Researcher: The target is a bacterial LptE family protein.

Target sequence: MWWSNEMKSTLLLLLAALGLAAGPCGYHRAGRGGNLPKDVRVIAVPAFKNTSLRYRVEQRFTEAVMDEILRRDRRLTVTSTPERADVVLRGDIKGFNVAGVLLDDTGRTRVFQVTITIGVTLRDRRTNRILFDQPNFVFRGEYELPEGPATLFNEEDPAVDRIAQEFARSLITTLLEGL

Starting minibinder: DYVVAQLNSYEEMMKFYEAYLKLLEEIKKAPRPLTSEEKVKLLGKFLKELGIPFKSSYGSYSQ

Predicted starting complex, target first:
């Protein structure tokens, strides 16, 4: 019975964390979801700016975003260079924060919790209009700690790939809902 | 039971990971299974030795 109250609080915190990434609809463009303009064929996702703990983190995250866009709409061409694109998605990683967490009551949770704050703009290059602008998109993900020697936050760690994919799904969902 | 530490650099992340690996070694060496309280207190000890601030069920350390 008391577990039900704890689960409700935990679920609300988890939903709030995911909801913070999506944000209230009102400040994202009045909450009216939409699609890219119908004549958009080429989207550029230049490498994200980043001053994080690892040089290659921003590239993995940029690639995950490019892959997620293609997964959502295979008719698009996704490129890293803006010169011939119809729209340009720019990201500026402003924060990359890590907490080490051990929970040892019933589950053996041993994680780094990663919180990413990114400024994101989607601009129509043809008209120079801003289609989406979120200066403080927040994403939170978790790494399970390996039990042996490991290189964290590099291309050899599959946990980085998983976090990057989760980040990309959250970001693109928020972007598409905010159009 | 819990331990939480805010980690402000790659060096602090690696220190937290080092403390965690030390905990795993103590669990392996133990003549009997360690309790949750013993595990949390050991991790806290190792974090404190490495100068990593943390909060836990059984105490906190700050610089």

Modeller: All structures and outcomes here are computed predictions, with no experimental check.

Researcher: Would ordering Q6K+Y20Q give me a better predicted binder than the starting design?

Modeller: No, a far worse one. Binder Gln6 only grazes the target, while Tyr20 rests against target Arg110 and Leu145. Glutamine may not replace that ring's packing, but the variant has no reliable pose, so either mutation could be responsible.

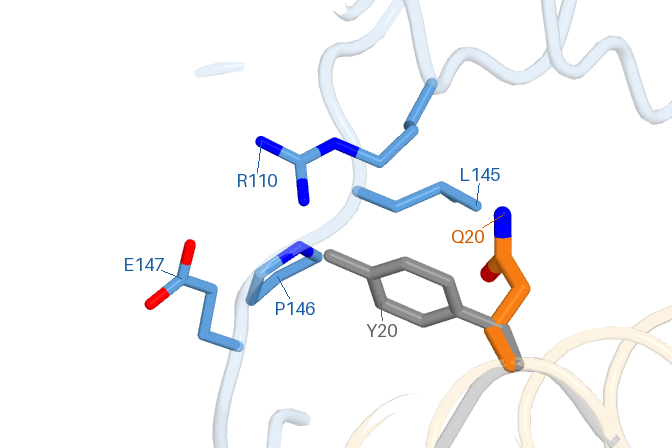
Y20Q overlaid on the earlier pose near target Arg110 and Leu145, with the old side chain gray, the new one orange and target residues blue. The close-ups each come from a single predicted structure, whose polar contacts are dashed; the text counts only contacts that most of the models share.

Researcher: Does D1N+A5D gain or lose predicted affinity?

Modeller: It loses a great deal, and no pose is dependable. Asparagine would remove the like-charge pairing of binder Asp1 with target Asp105. But binder Ala5 forms a backbone hydrogen bond with target Gly100, and a charge may be hard to accommodate where these strands pair.

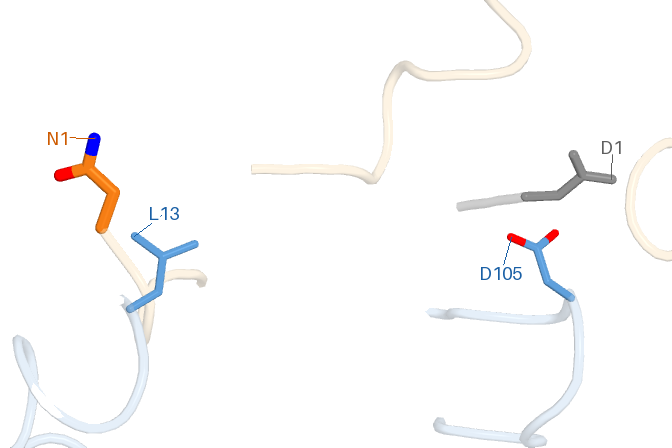
D1N overlaid on the earlier pose near target Asp105.

Researcher: Do the predictions say to prioritize Q6P+Y10E?

Modeller: No, modelled binding falls. Binder position 6 still skims target Val98 and Ala99, and Glu10 reaches target Phe153, where Tyr10 had no steady contact. The pose shifts, drawing the first helix toward target Pro149 at the cost of packing on Phe112, Leu145 and Pro146. Proline, which lacks a backbone NH, may distort the binder's strand.

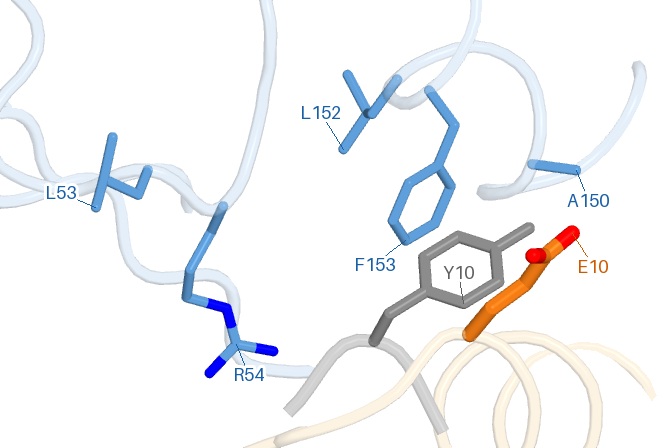
Y10E near target Ala150, Leu152 and Phe153.

Researcher: True or false: V3I+Y10E strengthens predicted binding.

Modeller: False, it gets weaker. Binder Ile3 keeps valine's backbone bond to target Leu102 and adds packing there, while Glu10 again meets target Phe153. However, binder Asp1 loses its bond to target Asp105, and binder Phe16 leaves target Leu145. Glutamate may be a poor partner for a nonpolar ring.

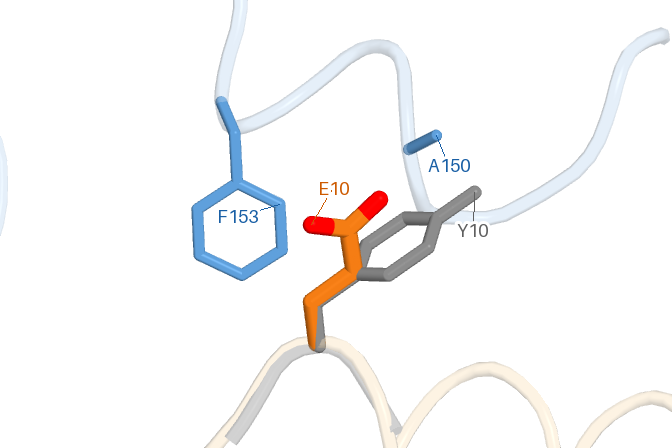
Y10E near target Ala150 and Phe153, with the old binder overlaid on the new pose.

Researcher: After V4L+A5F, is the binder expected to attach better?

Modeller: No, far less well, with no trustworthy pose. Binder Val4 lies against target Val101, next to the Ala5 pairing with target Gly100. Larger side chains may crowd these strands apart.

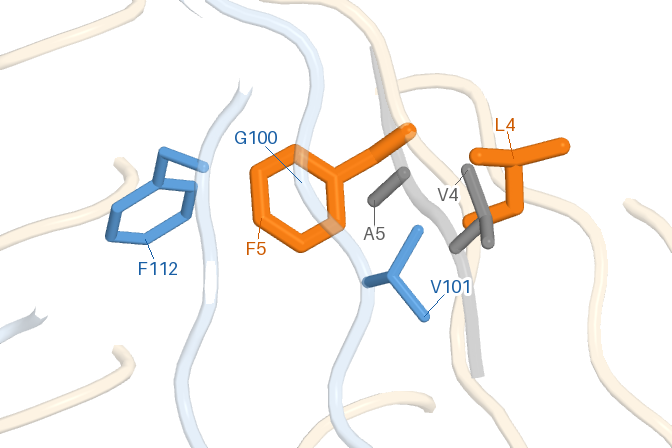
V4L+A5F near target Gly100, Val101 and Phe112.

Researcher: Would A5S+F16Q give me a better predicted binder?

Modeller: No, a much worse one, without a credible pose. Binder Phe16 covers target Gly100, Phe112 and Leu145, a nonpolar patch that glutamine probably fills poorly. Serine also adds polarity at the strand pairing, so the effects cannot be separated.

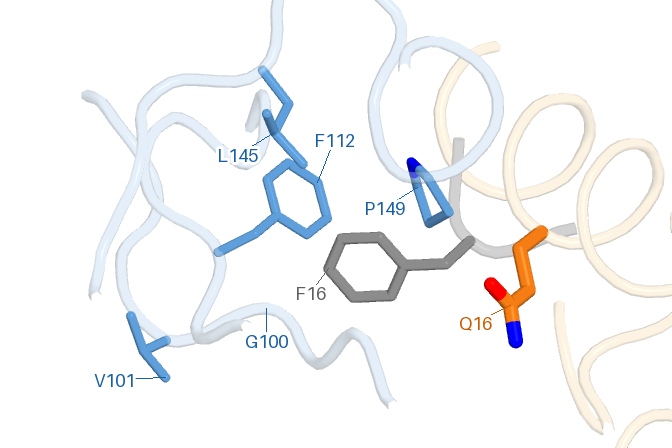
F16Q near target Gly100, Phe112 and Leu145.

Researcher: Does V3I+L24R raise or lower computed affinity?

Modeller: It lowers it. Binder Ile3 again adds packing on target Leu102, and Arg24 turns leucine's contact with target Glu147 into a salt bridge. Meanwhile, binder Lys39 loses its bridge to target Asp104, which may offset those gains.

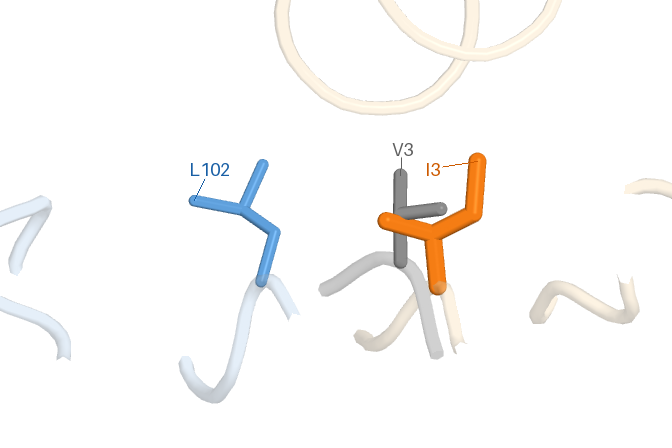
V3I beside target Leu102.

Researcher: Should I prioritize Y20D+L43F on the predictions?

Modeller: Yes, modelled binding rises, and this variant becomes the current lead. Binder Asp20 retains tyrosine's contact with target Arg110 and Leu145 and forms salt bridges with Arg108 and Arg110. Binder Phe43, in the second helix, takes over leucine's packing on target Leu102. An acid facing arginines is a plausible benefit, which glutamine could not offer, though neither mutation is tested alone.

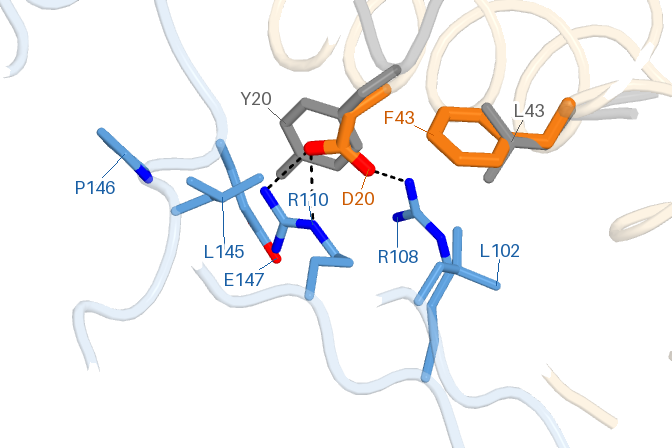
Y20D+L43F near target Leu102, Arg108 and Arg110.

Researcher: True or false: adding Y10L+Y17F improves predicted binding.

Modeller: True, and this is now the current lead, with Y20D+L43F retained. Binder position 10 moves from target Phe153 and Asn154 to Pro149. Without its hydroxyl, binder position 17 gives up hydrogen bonds to the backbone of target Pro146 and Gly148, and settles against Arg110, Gly148 and Pro149. Binder Met13 also reaches that proline, suggesting that a nonpolar cluster there outweighs the lost bonds.

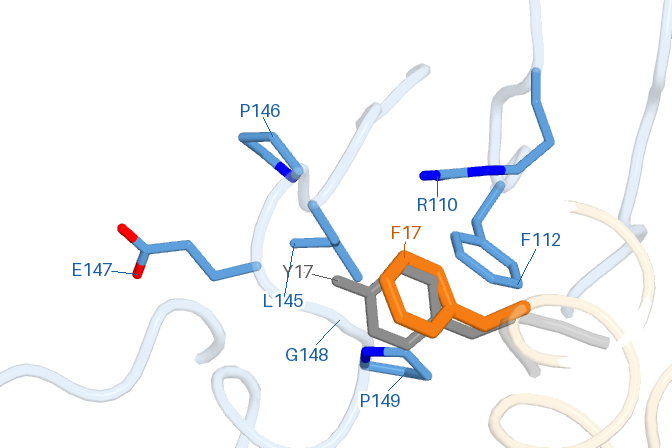
Y17F near target Arg110, Gly148 and Pro149.

Researcher: Is M13Y+F16Y expected to attach better than the current lead?

Modeller: No, much less well, and its placement is uncertain. Binder Met13 nestles among target Tyr55, Val98, Phe112, Pro149 and Leu152, while binder Phe16 covers target Gly100, Val101, Arg110 and Phe112. A rigid ring may not fit methionine's space, and hydroxyls are costly to bury.

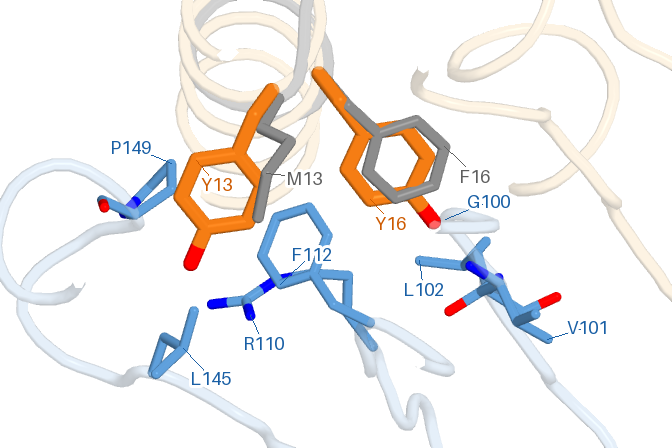
M13Y+F16Y overlaid on the earlier pose near target Val101, Phe112 and Pro149.

Researcher: Would ordering F17Y+F43A get me a better predicted binder?

Modeller: No, a worse one. Binder Tyr17 regains its hydrogen bonds to target Pro146 and Gly148, but it and Leu10 come away from target Pro149. Binder Ala43 scarcely reaches target Leu102, which phenylalanine covered. Either loss of packing could matter.

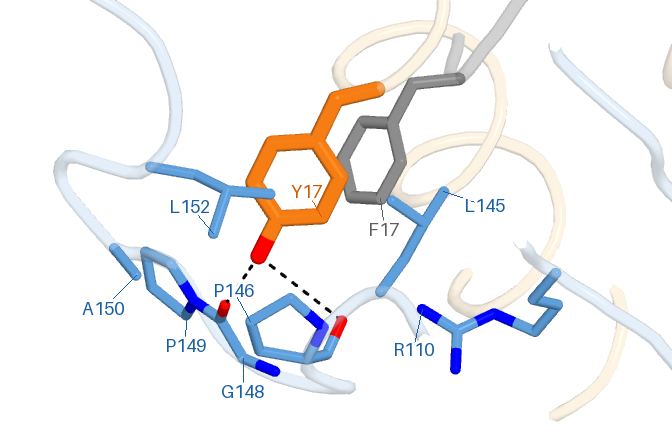
F17Y near target Pro146, Gly148 and Pro149.

Researcher: Does D1N+V4L gain or lose modelled affinity?

Modeller: It loses heavily. Binder Asn1 keeps the backbone pairing with target Asp104 and adds a bond to Asp105. Binder Leu4, however, only brushes target Val101, where valine packed, and binder Leu7 and Ser9 lose their bonds to target Tyr55. Valine's branched, strand-favoring shape may seat this segment better.

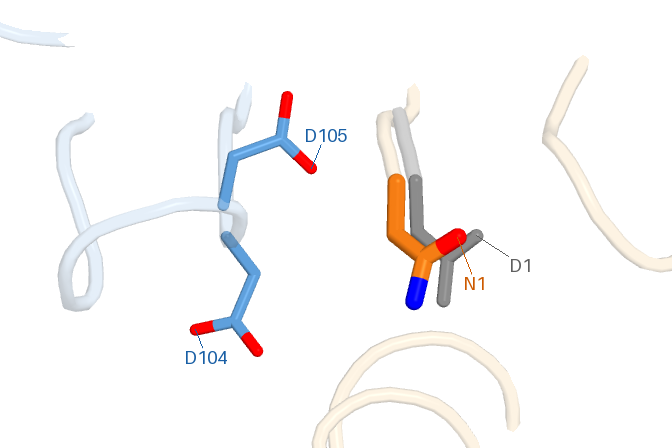
D1N beside target Asp104 and Asp105.

Researcher: Going by the predictions, should I prioritize A5V+S9D?

Modeller: No, computed binding falls sharply, and no clear pose emerges. In the current lead, binder Ala5 bonds to target Gly100 and binder Ser9 to target Tyr55, both through their backbones. Every Ala5 replacement so far accompanies a large loss, suggesting a need for something small and nonpolar, though each comes with another mutation.

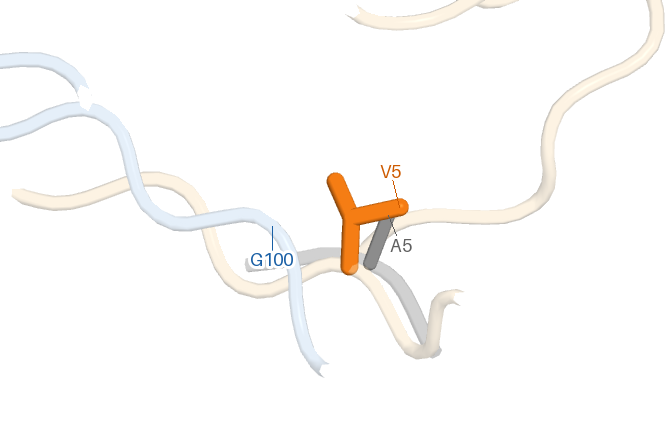
A5V overlaid on the earlier pose beside target Gly100.

Researcher: True or false: V3F+Q6W strengthens modelled binding.

Modeller: False, it gets far weaker, with no settled pose. Binder Val3 both pairs with and packs against target Leu102, whereas Gln6 hardly meets target Asn97 and Val98. Bulky rings may disrupt the strand, but the contacts cannot show which matters.

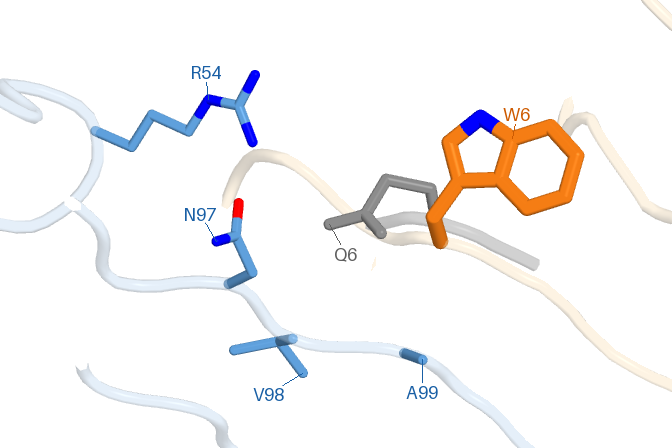
Q6W overlaid on the earlier pose near target Asn97 and Val98.

Researcher: With V4F+S36N, is the binder predicted to attach better?

Modeller: No, far less well. Binder Phe4 keeps valine's contact with target Val101 and adds Ala99, but Asn36 loses serine's hydrogen bond to the backbone of target Asp104. Binder Leu10 and Met13 also leave target Pro149, so the extra local packing may come at the first helix's expense.

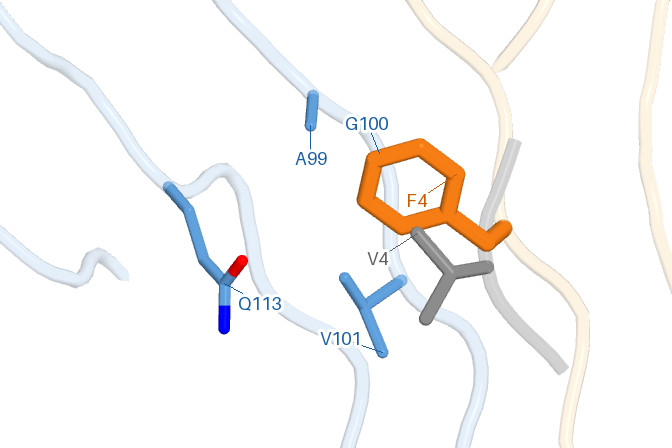
V4F near target Ala99 and Val101.

Researcher: Would L7M+F17L give me a better predicted binder?

Modeller: No, a far worse one. Binder Met7 preserves leucine's backbone bonds and its contact with target Val98, but loses Gly100 and Phe112. Binder Leu17 touches target Leu152 instead of Arg110, Gly148 and Pro149. Both mutations stay hydrophobic, so shape seems to matter too.

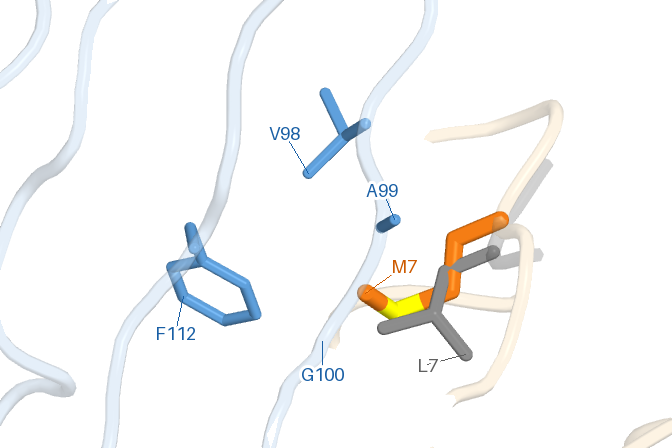
L7M near target Val98, Gly100 and Phe112.

Researcher: Does V3Y+M14A gain or lose predicted affinity?

Modeller: It loses substantially, and its pose is unresolved. Tyrosine may be too large where binder Val3 meets target Leu102, and alanine probably cannot replace binder Met14's packing on target Pro149.

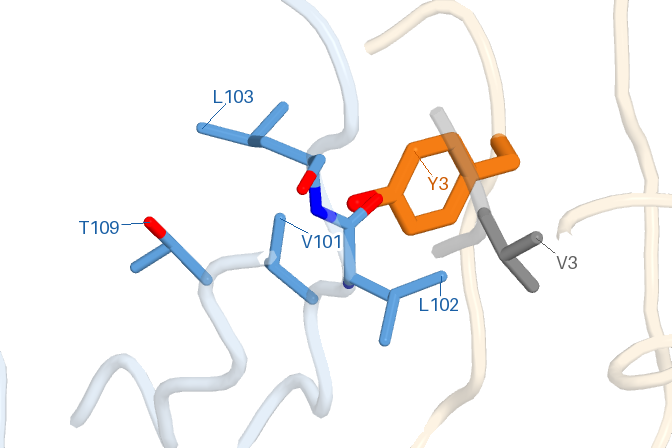
V3Y overlaid on the earlier pose near target Val101 and Leu102.

Researcher: Which design is best overall?

Modeller: The one carrying Y10L+Y17F+Y20D+L43F. It is predicted to bind far better than the start, with a confidently modelled interface.

Final sequence: DYVVAQLNSLEEMMKFFEADLKLLEEIKKAPRPLTSEEKVKLFGKFLKELGIPFKSSYGSYSQ

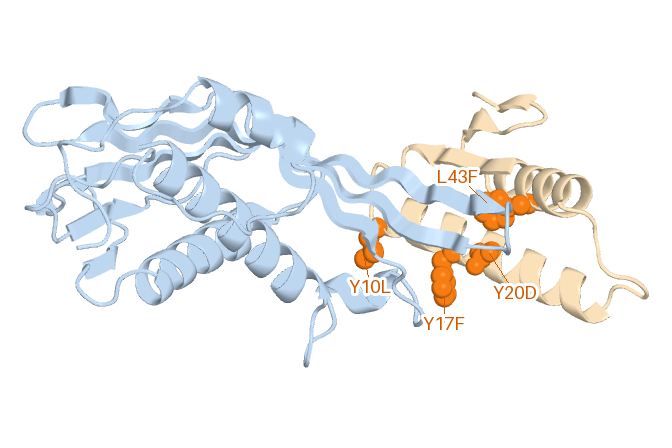
The final complex, with the target pale blue, the binder pale orange and side chains that differ from the start as orange spheres.

Researcher: What does this target want from a binder?

Modeller: The predictions favor backbone pairing of binder positions 1, 3, 5 and 7 with target Asp104, Leu102, Gly100 and Val98. Compact binder residues Val3, Val4 and Ala5 suit that strand, with Leu7 reaching target Phe112.

In the first helix, they favor nonpolar Leu10, Met13, Met14 and Phe17 around target Pro149, Phe16 against target Phe112, and acidic Asp20 facing target Arg108 and Arg110. In the second, binder Ser36 and Lys39 offer a hydrogen bond and a salt bridge to target Asp104, while Phe43 covers target Leu102.

They disfavor bulky rings or proline in the binder's strand, polar residues at positions 5 and 16, and trading away packing on target Pro149. Because the mutations come in pairs, each single-position preference remains an inference.